# Minibinder design against a YqcC family protein

The target was a YqcC family protein from Neptunicella marina.

Target sequence: MNDKDIYLITKYLLTELERHLVASHKWQIAPLDIHQLNSTAPFSCDVMPFENWLQFIFIPKMHVLVDAKHPLPSNMQLLPMAEQSWAGESNLQALLSVLEQFDLHYAGDNA

Starting binder sequence: SAVEALRVLLELVLEADEEWKEPPPEGLLEEVADYLIKRYIKDEEEAERVKEEMKEIIKELEAEYEERRKEKEKQQ

All structures and outcomes here were predicted by computation, and none was checked by experiment.

Variant 1. The starting binder received P25T, V32I and Y35F. Its P25 had touched target L65 and H70, V32 target V64, and Y35 target P60 and H63. What these swaps produced was weaker predicted binding. Binder I32 added target K61, F35 kept the tyrosine's partners and E22 reached target P73, but T25 lost L65. Removing the proline may have loosened the loop, though no swap was isolated. The starting binder remained the parent sequence.

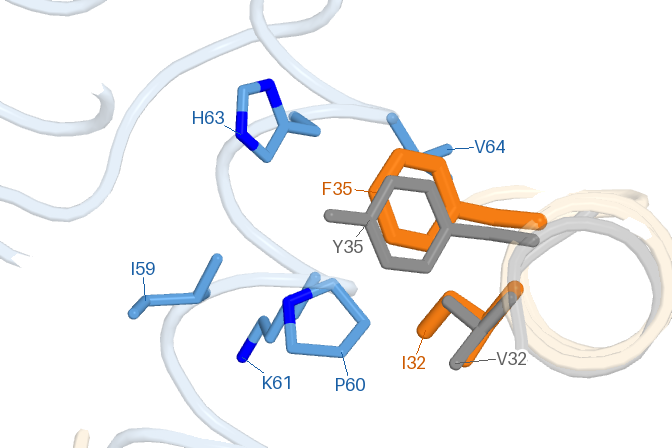
Y35F and V32I with target I59, P60, K61, H63 and V64, old side chains in gray, new ones in orange and target residues in blue. Here and below, any dashes link polar atoms that lie close in one sampled model; the text goes by what most predictions agree on, which may be fewer bonds.

Variant 2. The swaps were E22H, L28M and V32I. Binder loop residue E22 had no lasting partner, while L28 and V32 in helix 2 lay against target V64. After the swaps, the binder was predicted to bind as before. H22 stayed free, M28 only grazed target V64 and L65, and I32 again added K61, so small gains and losses may have cancelled. The parent sequence was kept.

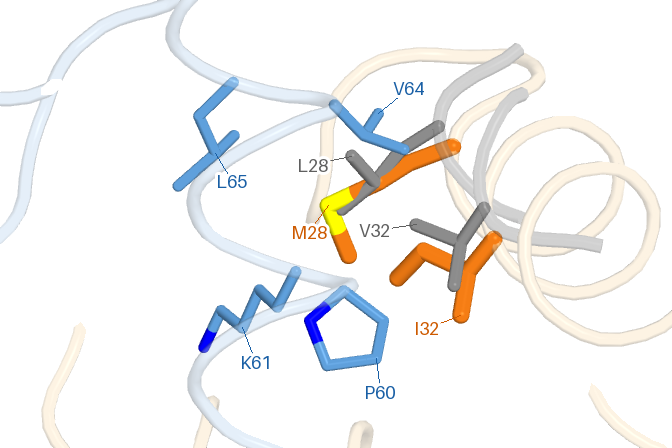
V32I and L28M with target P60, K61, V64 and L65.

Variant 3. A2M, D17Y and R39E came together. Binder A2 had grazed target L32, while D17 and R39 had formed salt bridges with target K61 and E18, respectively. Modelled with the target, this variant was seemingly a far weaker binder. Both bridges disappeared, the binder shifted, and helix 1 lost contacts with target L32 and I34. Lost charge pairing was the probable cause, perhaps worsened by placing an acid near E18. The swaps were dropped.

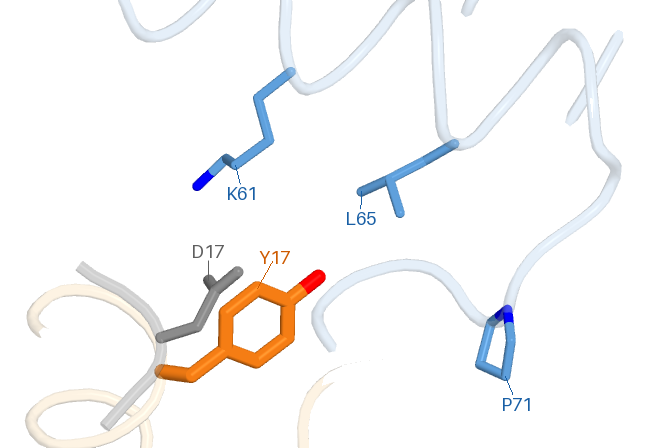
D17Y with target K61, L65 and P71.

Variant 4. L12G was paired with E48K. Binder L12 in helix 1 had rested against target M48 and I57, and E48 in helix 3 had no regular partner. What the pair produced was tighter predicted binding. G12 only skimmed I57, binder V13 lost I57, and K48 stayed free, so the contacts did not explain the gain. This variant became the parent sequence.

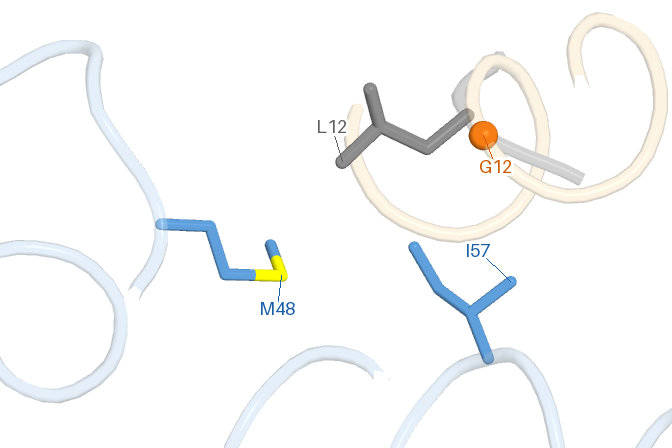
L12G with target M48 and I57.

Variant 5. D17W and L36F replaced the binder aspartate paired with target K61 and the helix 2 leucine lying against target P60. After these swaps, the binder was expected to bind far more loosely. No reliable arrangement of the complex emerged, so new contacts could not be read. Tryptophan cannot form the salt bridge, and either ring may have crowded the interface. Neither swap was kept.

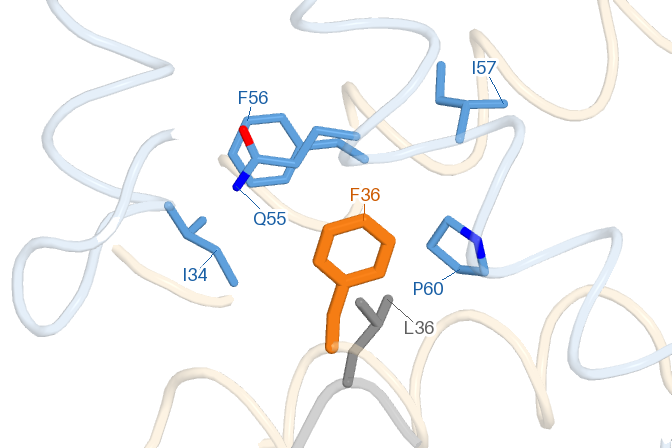
L36F with target I34, Q55, F56, I57 and P60.

Variant 6. L6I and V32I altered binder residues touching target L32 and V64, respectively. In the modelled complex, this variant seemed no different as a binder. I6 kept L32 and I32 added K61. Elsewhere, binder L9 gained target L32, while W20 lost target F58 and P25 lost target L65. Both positions apparently tolerated a similar aliphatic side chain. The parent sequence stood.

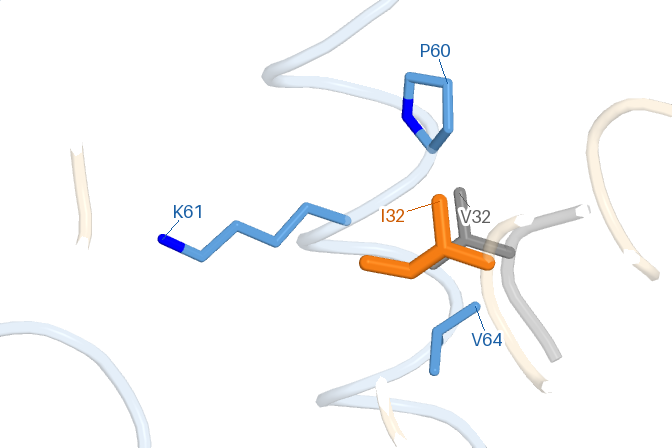
V32I with target P60, K61 and V64.

Variant 7. The swaps were L9N, D17N and Y35M. Binder L9 had touched target L37, F56 and I57, D17 had paired with K61, and Y35 had met P60 and H63. What they produced was weaker predicted binding. N9 hydrogen-bonded to target Q36 but kept only F56 of its hydrophobic neighbours, N17 held K61 by a hydrogen bond, and M35 kept the old partners. A polar group in a greasy patch and the lost charge probably outweighed contacts gained elsewhere. The variant was set aside.

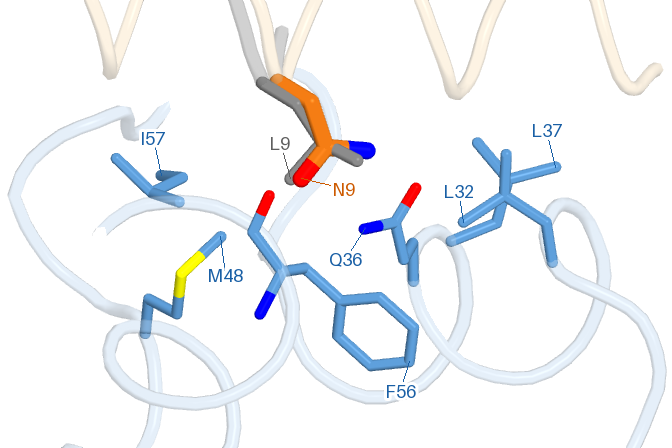
L9N with target Q36, L37, F56 and I57.

Variant 8. A2F and R39Y changed the binder alanine that grazed target L32 and the arginine paired with target E18. After these swaps, the binder was predicted to bind more loosely. F2 merely brushed target P31, Y39 lay against target W27, and target L32 traded binder L6 for L9. The aromatic contact seemingly could not replace the salt bridge. The parent sequence was unchanged.

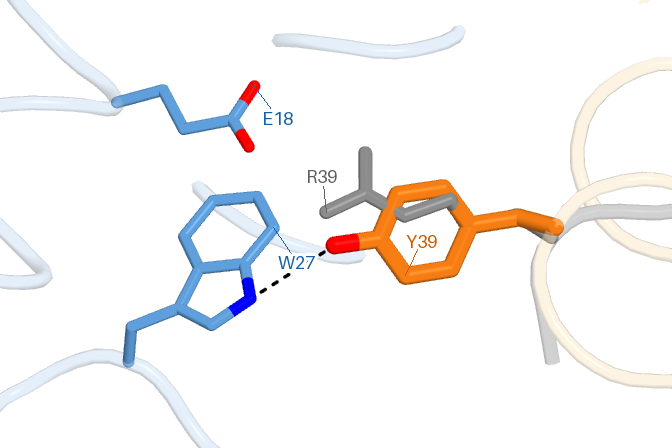
R39Y with target E18 and W27.

Variant 9. L6M, L9Q and V32E were combined. Binder L6 had touched target L32, L9 the target's L37, F56 and I57, and V32 target V64. Modelled with the target, the variant was seemingly a far weaker binder, and it could not be placed with confidence. Burying glutamine and glutamate against hydrophobic surfaces would strip away their water with little return, a plausible cause. All three swaps were dropped.

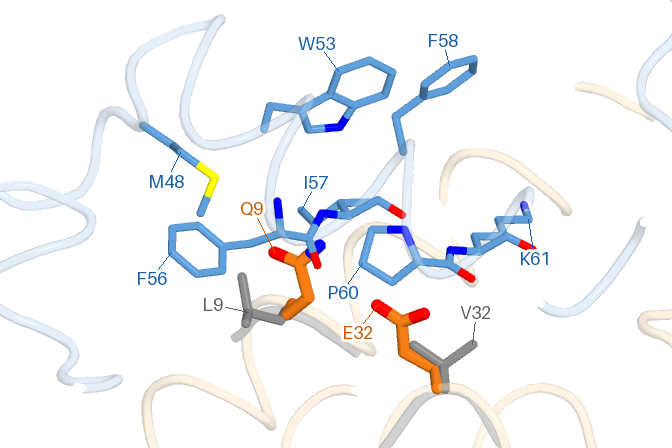
L9Q and V32E, laid onto the parent's pose, with target F56, I57, P60 and K61.

Variant 10. The swaps were A16L, E22L and A63E. Binder A16 in helix 1 had grazed target K61, while E22 in the loop and A63 in helix 3 had no lasting partners. What they produced was tighter predicted binding. L16 settled against target W53 and K61, L22 covered target P71, L72 and P73, and binder W20 gained target M76. E63 stayed free. The leucines probably helped by burying more nonpolar surface, although neither was tried alone. This became the parent sequence.

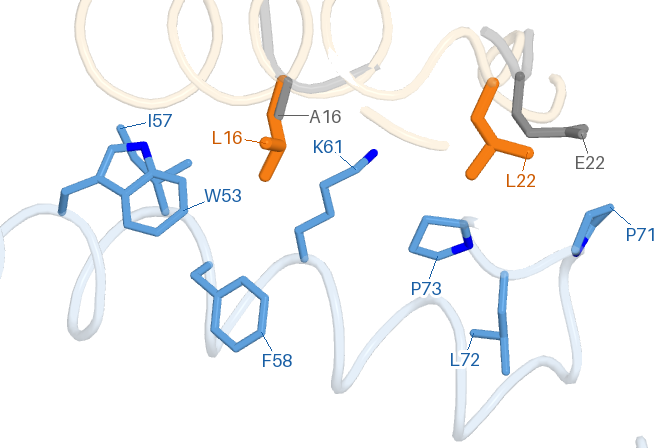
E22L and A16L with target W53, K61, P71, L72 and P73.

Variant 11. L22R, P25R and Y40F came next. Binder L22 had covered target P71 to P73, P25 had touched H70, and Y40 had met L32 and F56 while hydrogen-bonding to Q55. After the swaps, the binder was expected to bind more loosely. The arginines hydrogen-bonded to the target's P71 backbone and H70, but R22 gave up L72 and P73. F40 touched target W27 and F56 and lacked the hydroxyl for Q55. The new bonds perhaps did not repay these losses. The parent sequence was retained.

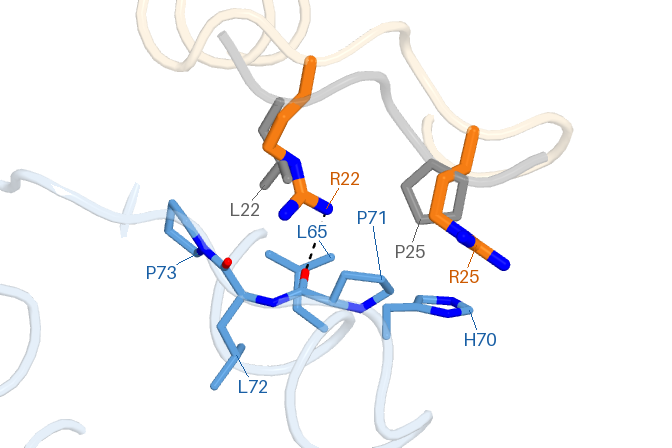
L22R and P25R with target L65, H70, P71, L72 and P73.

Variant 12. The binder received L9A, E31D and K70R. Its L9 had touched target L37, F56 and I57, E31 in helix 2 had met target V64 and hydrogen-bonded to H70, and K70 in helix 3 had been free. In the modelled complex, this variant was seemingly a stronger binder. A9 only skimmed F56 and I57, D31 kept just V64, and R70 stayed free, but binder V8 gained target L37 and L36 gained F56. The smaller alanine may have let its neighbours settle closer. All three swaps entered the parent sequence.

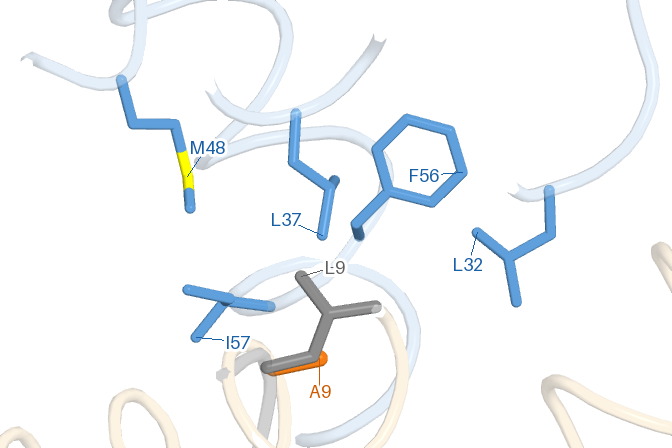
L9A with target L32, L37, M48, F56 and I57.

Variant 13. The swaps were V8A, L22V and D31L. Binder V8 had touched target I34 and L37, L22 target P71 to P73, and D31 target V64. What they produced was much weaker predicted binding. A8 lost its partners, V22 lost L72, and L31 kept V64. Backbone hydrogen bonds appeared to target K61 and H70, while that from binder S1 to target D33 broke. Shortening two hydrophobic side chains probably left gaps. Nothing was carried forward.

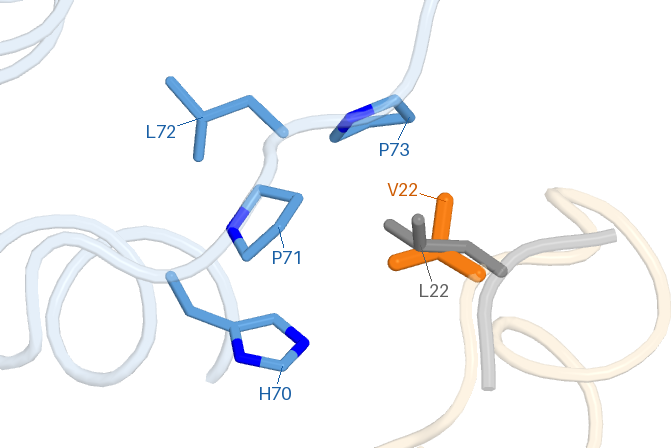
L22V with target H70, P71, L72 and P73.

Variant 14. G12Q, L22R and R39I were combined. Binder G12 had skimmed target I57, L22 had covered P71 to P73, and R39 had paired with E18. After the swaps, the binder was predicted to bind far more loosely. Q12 pressed against I57, R22 held only a hydrogen bond to the P71 backbone, and I39 had no partner. Binder S1, V8 and L36 also lost contacts. Losing both the salt bridge and the loop's hydrophobic contact was a likely cause. The parent sequence stood.

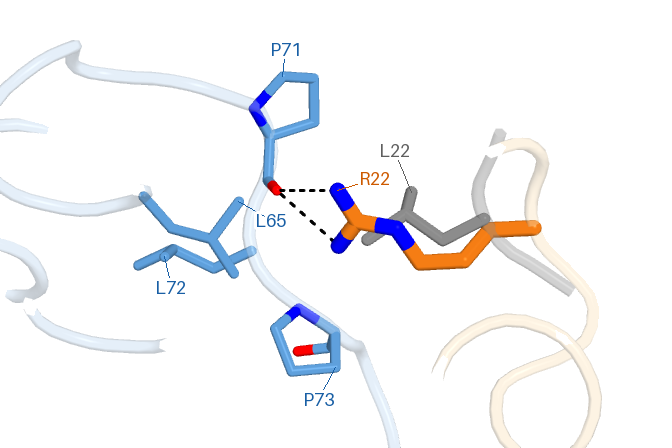
L22R with target L65, P71, L72 and P73.

Variant 15. A5E, A9S and V13L all lay in binder helix 1. A5 had touched target L32 and D33, A9 had skimmed F56 and I57, and V13 had met K61. Modelled with the target, this variant seemed a far weaker binder. E5 only brushed target I34 and N38, S9 remained marginal, and L13 kept K61. Binder S1 and L6 lost their contacts, and W20 changed some partners. A larger, acidic residue near target D33 may have lifted the start of the helix. The swaps were discarded.

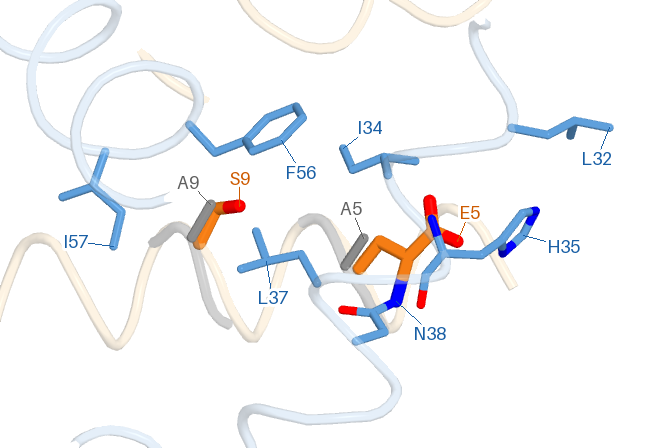
A5E and A9S with target L32, I34, L37, N38, F56 and I57.

Variant 16. G12S was paired with W20Y. Binder G12 had skimmed target I57, while W20, late in helix 1, had nestled among target F58, K61, M62, P73 and M76. What the pair produced was much weaker predicted binding. S12 touched I57, but Y20 made no lasting contact, and binder S1 and A5 lost their partners. The smaller, more polar tyrosine apparently could not fill the tryptophan's pocket. The parent sequence was kept.

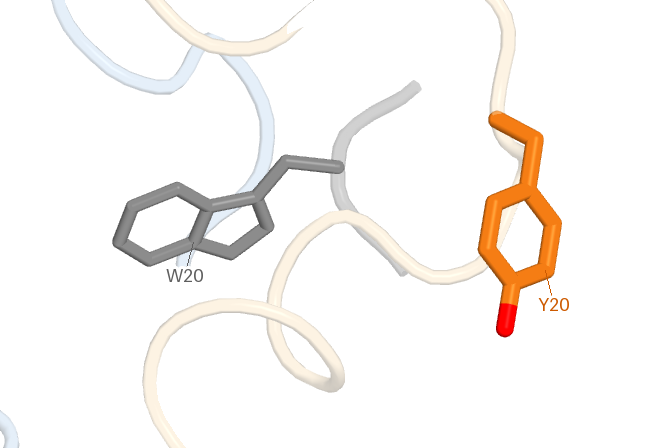
W20Y, with the old binder laid onto the new pose and no target residue close enough to draw.

Variant 17. K51R and K74E changed two lysines in binder helix 3, neither with a regular target partner. After these swaps, the binder was expected to bind as before. The new residues were equally unengaged, which probably explained why even a charge reversal made little difference. Neither was adopted.

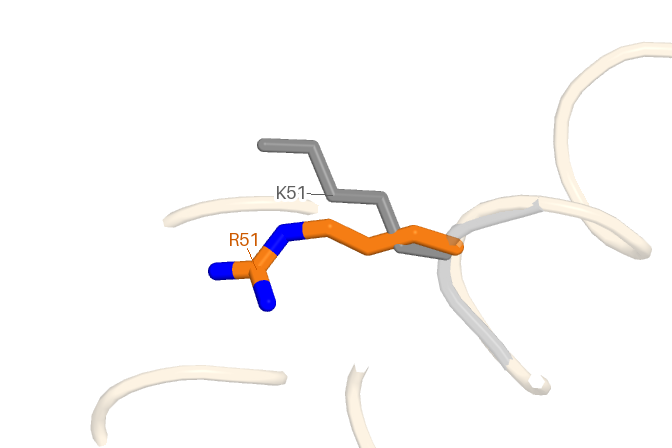
K51R, with no target residue close enough to draw.

Variant 18. The swaps were L22Y, L36E and R39Q. Binder L22 had covered target P71 to P73, L36 had touched F56 and P60, and R39 had paired with E18. In the modelled complex, the variant was seemingly a far weaker binder. Y22 kept the leucine's partners, adding target L65 and a hydrogen bond to the P71 backbone. However, E36 put a charge against F56 and P60, Q39 lost E18, and binder W20 lost target K61 and M62. The helix 2 swaps probably outweighed any gain in the loop. The parent sequence stayed.

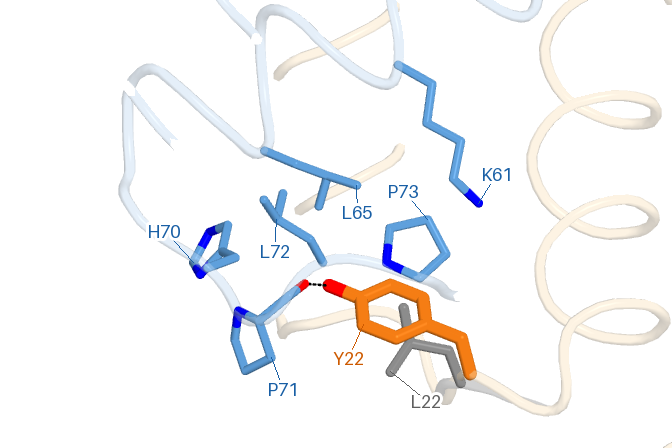
L22Y with target L65, H70, P71, L72 and P73.

Variant 19. L16V, D31K and L36F came together. Binder L16 had touched target W53 and K61, D31 target V64, and L36 target F56 and P60. What they produced was much weaker predicted binding. V16 only grazed target F43, W53 and I57, while K31 and F36 kept the old partners. Despite some gains elsewhere, the start of helix 1 lost contacts with target L32 and D33. Valine may have been too short, or phenylalanine too bulky. The swaps were dropped.

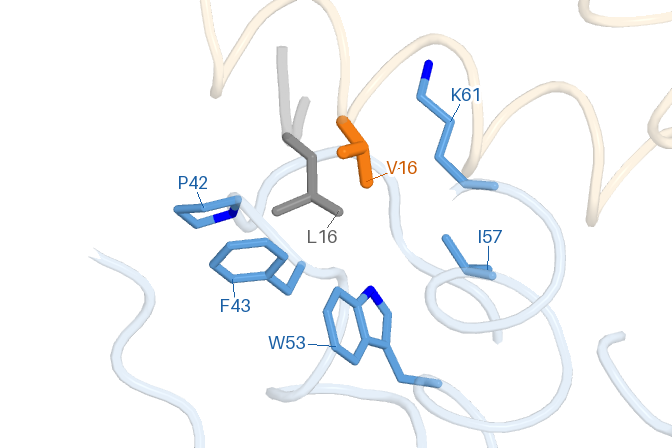
L16V with target F43, W53, I57 and K61.

The best design overall was variant 12, predicted to bind far better than the start and with a confidently modelled interface. It carried L9A, L12G, A16L, E22L, E31D, E48K, A63E and K70R.

Final binder sequence: SAVEALRVALEGVLELDEEWKLPPPEGLLEDVADYLIKRYIKDEEEAKRVKEEMKEIIKELEEEYEERRREKEKQQ

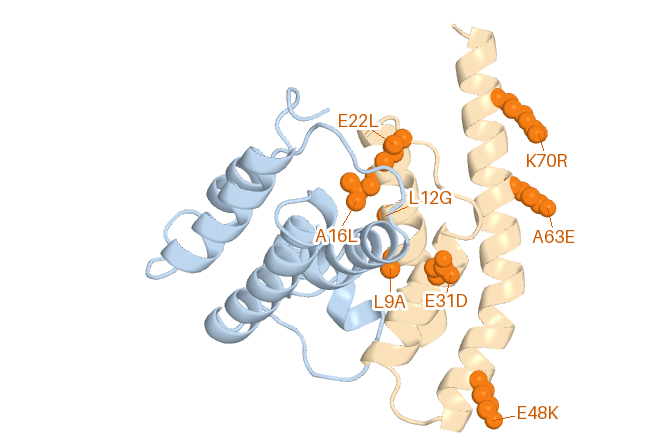
The whole final complex, with the target in pale blue, the binder in pale orange and side chains that differ from the start as orange spheres.

The predictions favored a hydrophobic binder face supported by two salt bridges, binder D17 to target K61 and binder R39 to target E18. They favored tryptophan at binder position 20 for the target pocket around F58, M62 and M76, leucine at 16 against W53 and K61, and leucine at 22 over P71 to P73. Early in helix 1, they preferred small residues at 5, 9 and 12, with aliphatic side chains at 6 and 8 facing target L32, I34 and L37. In helix 2, valine or isoleucine at 32 suited target V64, Y35 met target P60 and H63, L36 suited target F56 and P60, and Y40 supplied a hydroxyl for target Q55.

Because swaps always came in groups, these preferences remained inferences. The predictions disfavored variants that removed either salt bridge, replaced binder W20, shortened V8, L16 or L22, put arginine at 22 or phenylalanine at 36, or brought polar or charged side chains to 5, 9, 32 or 36.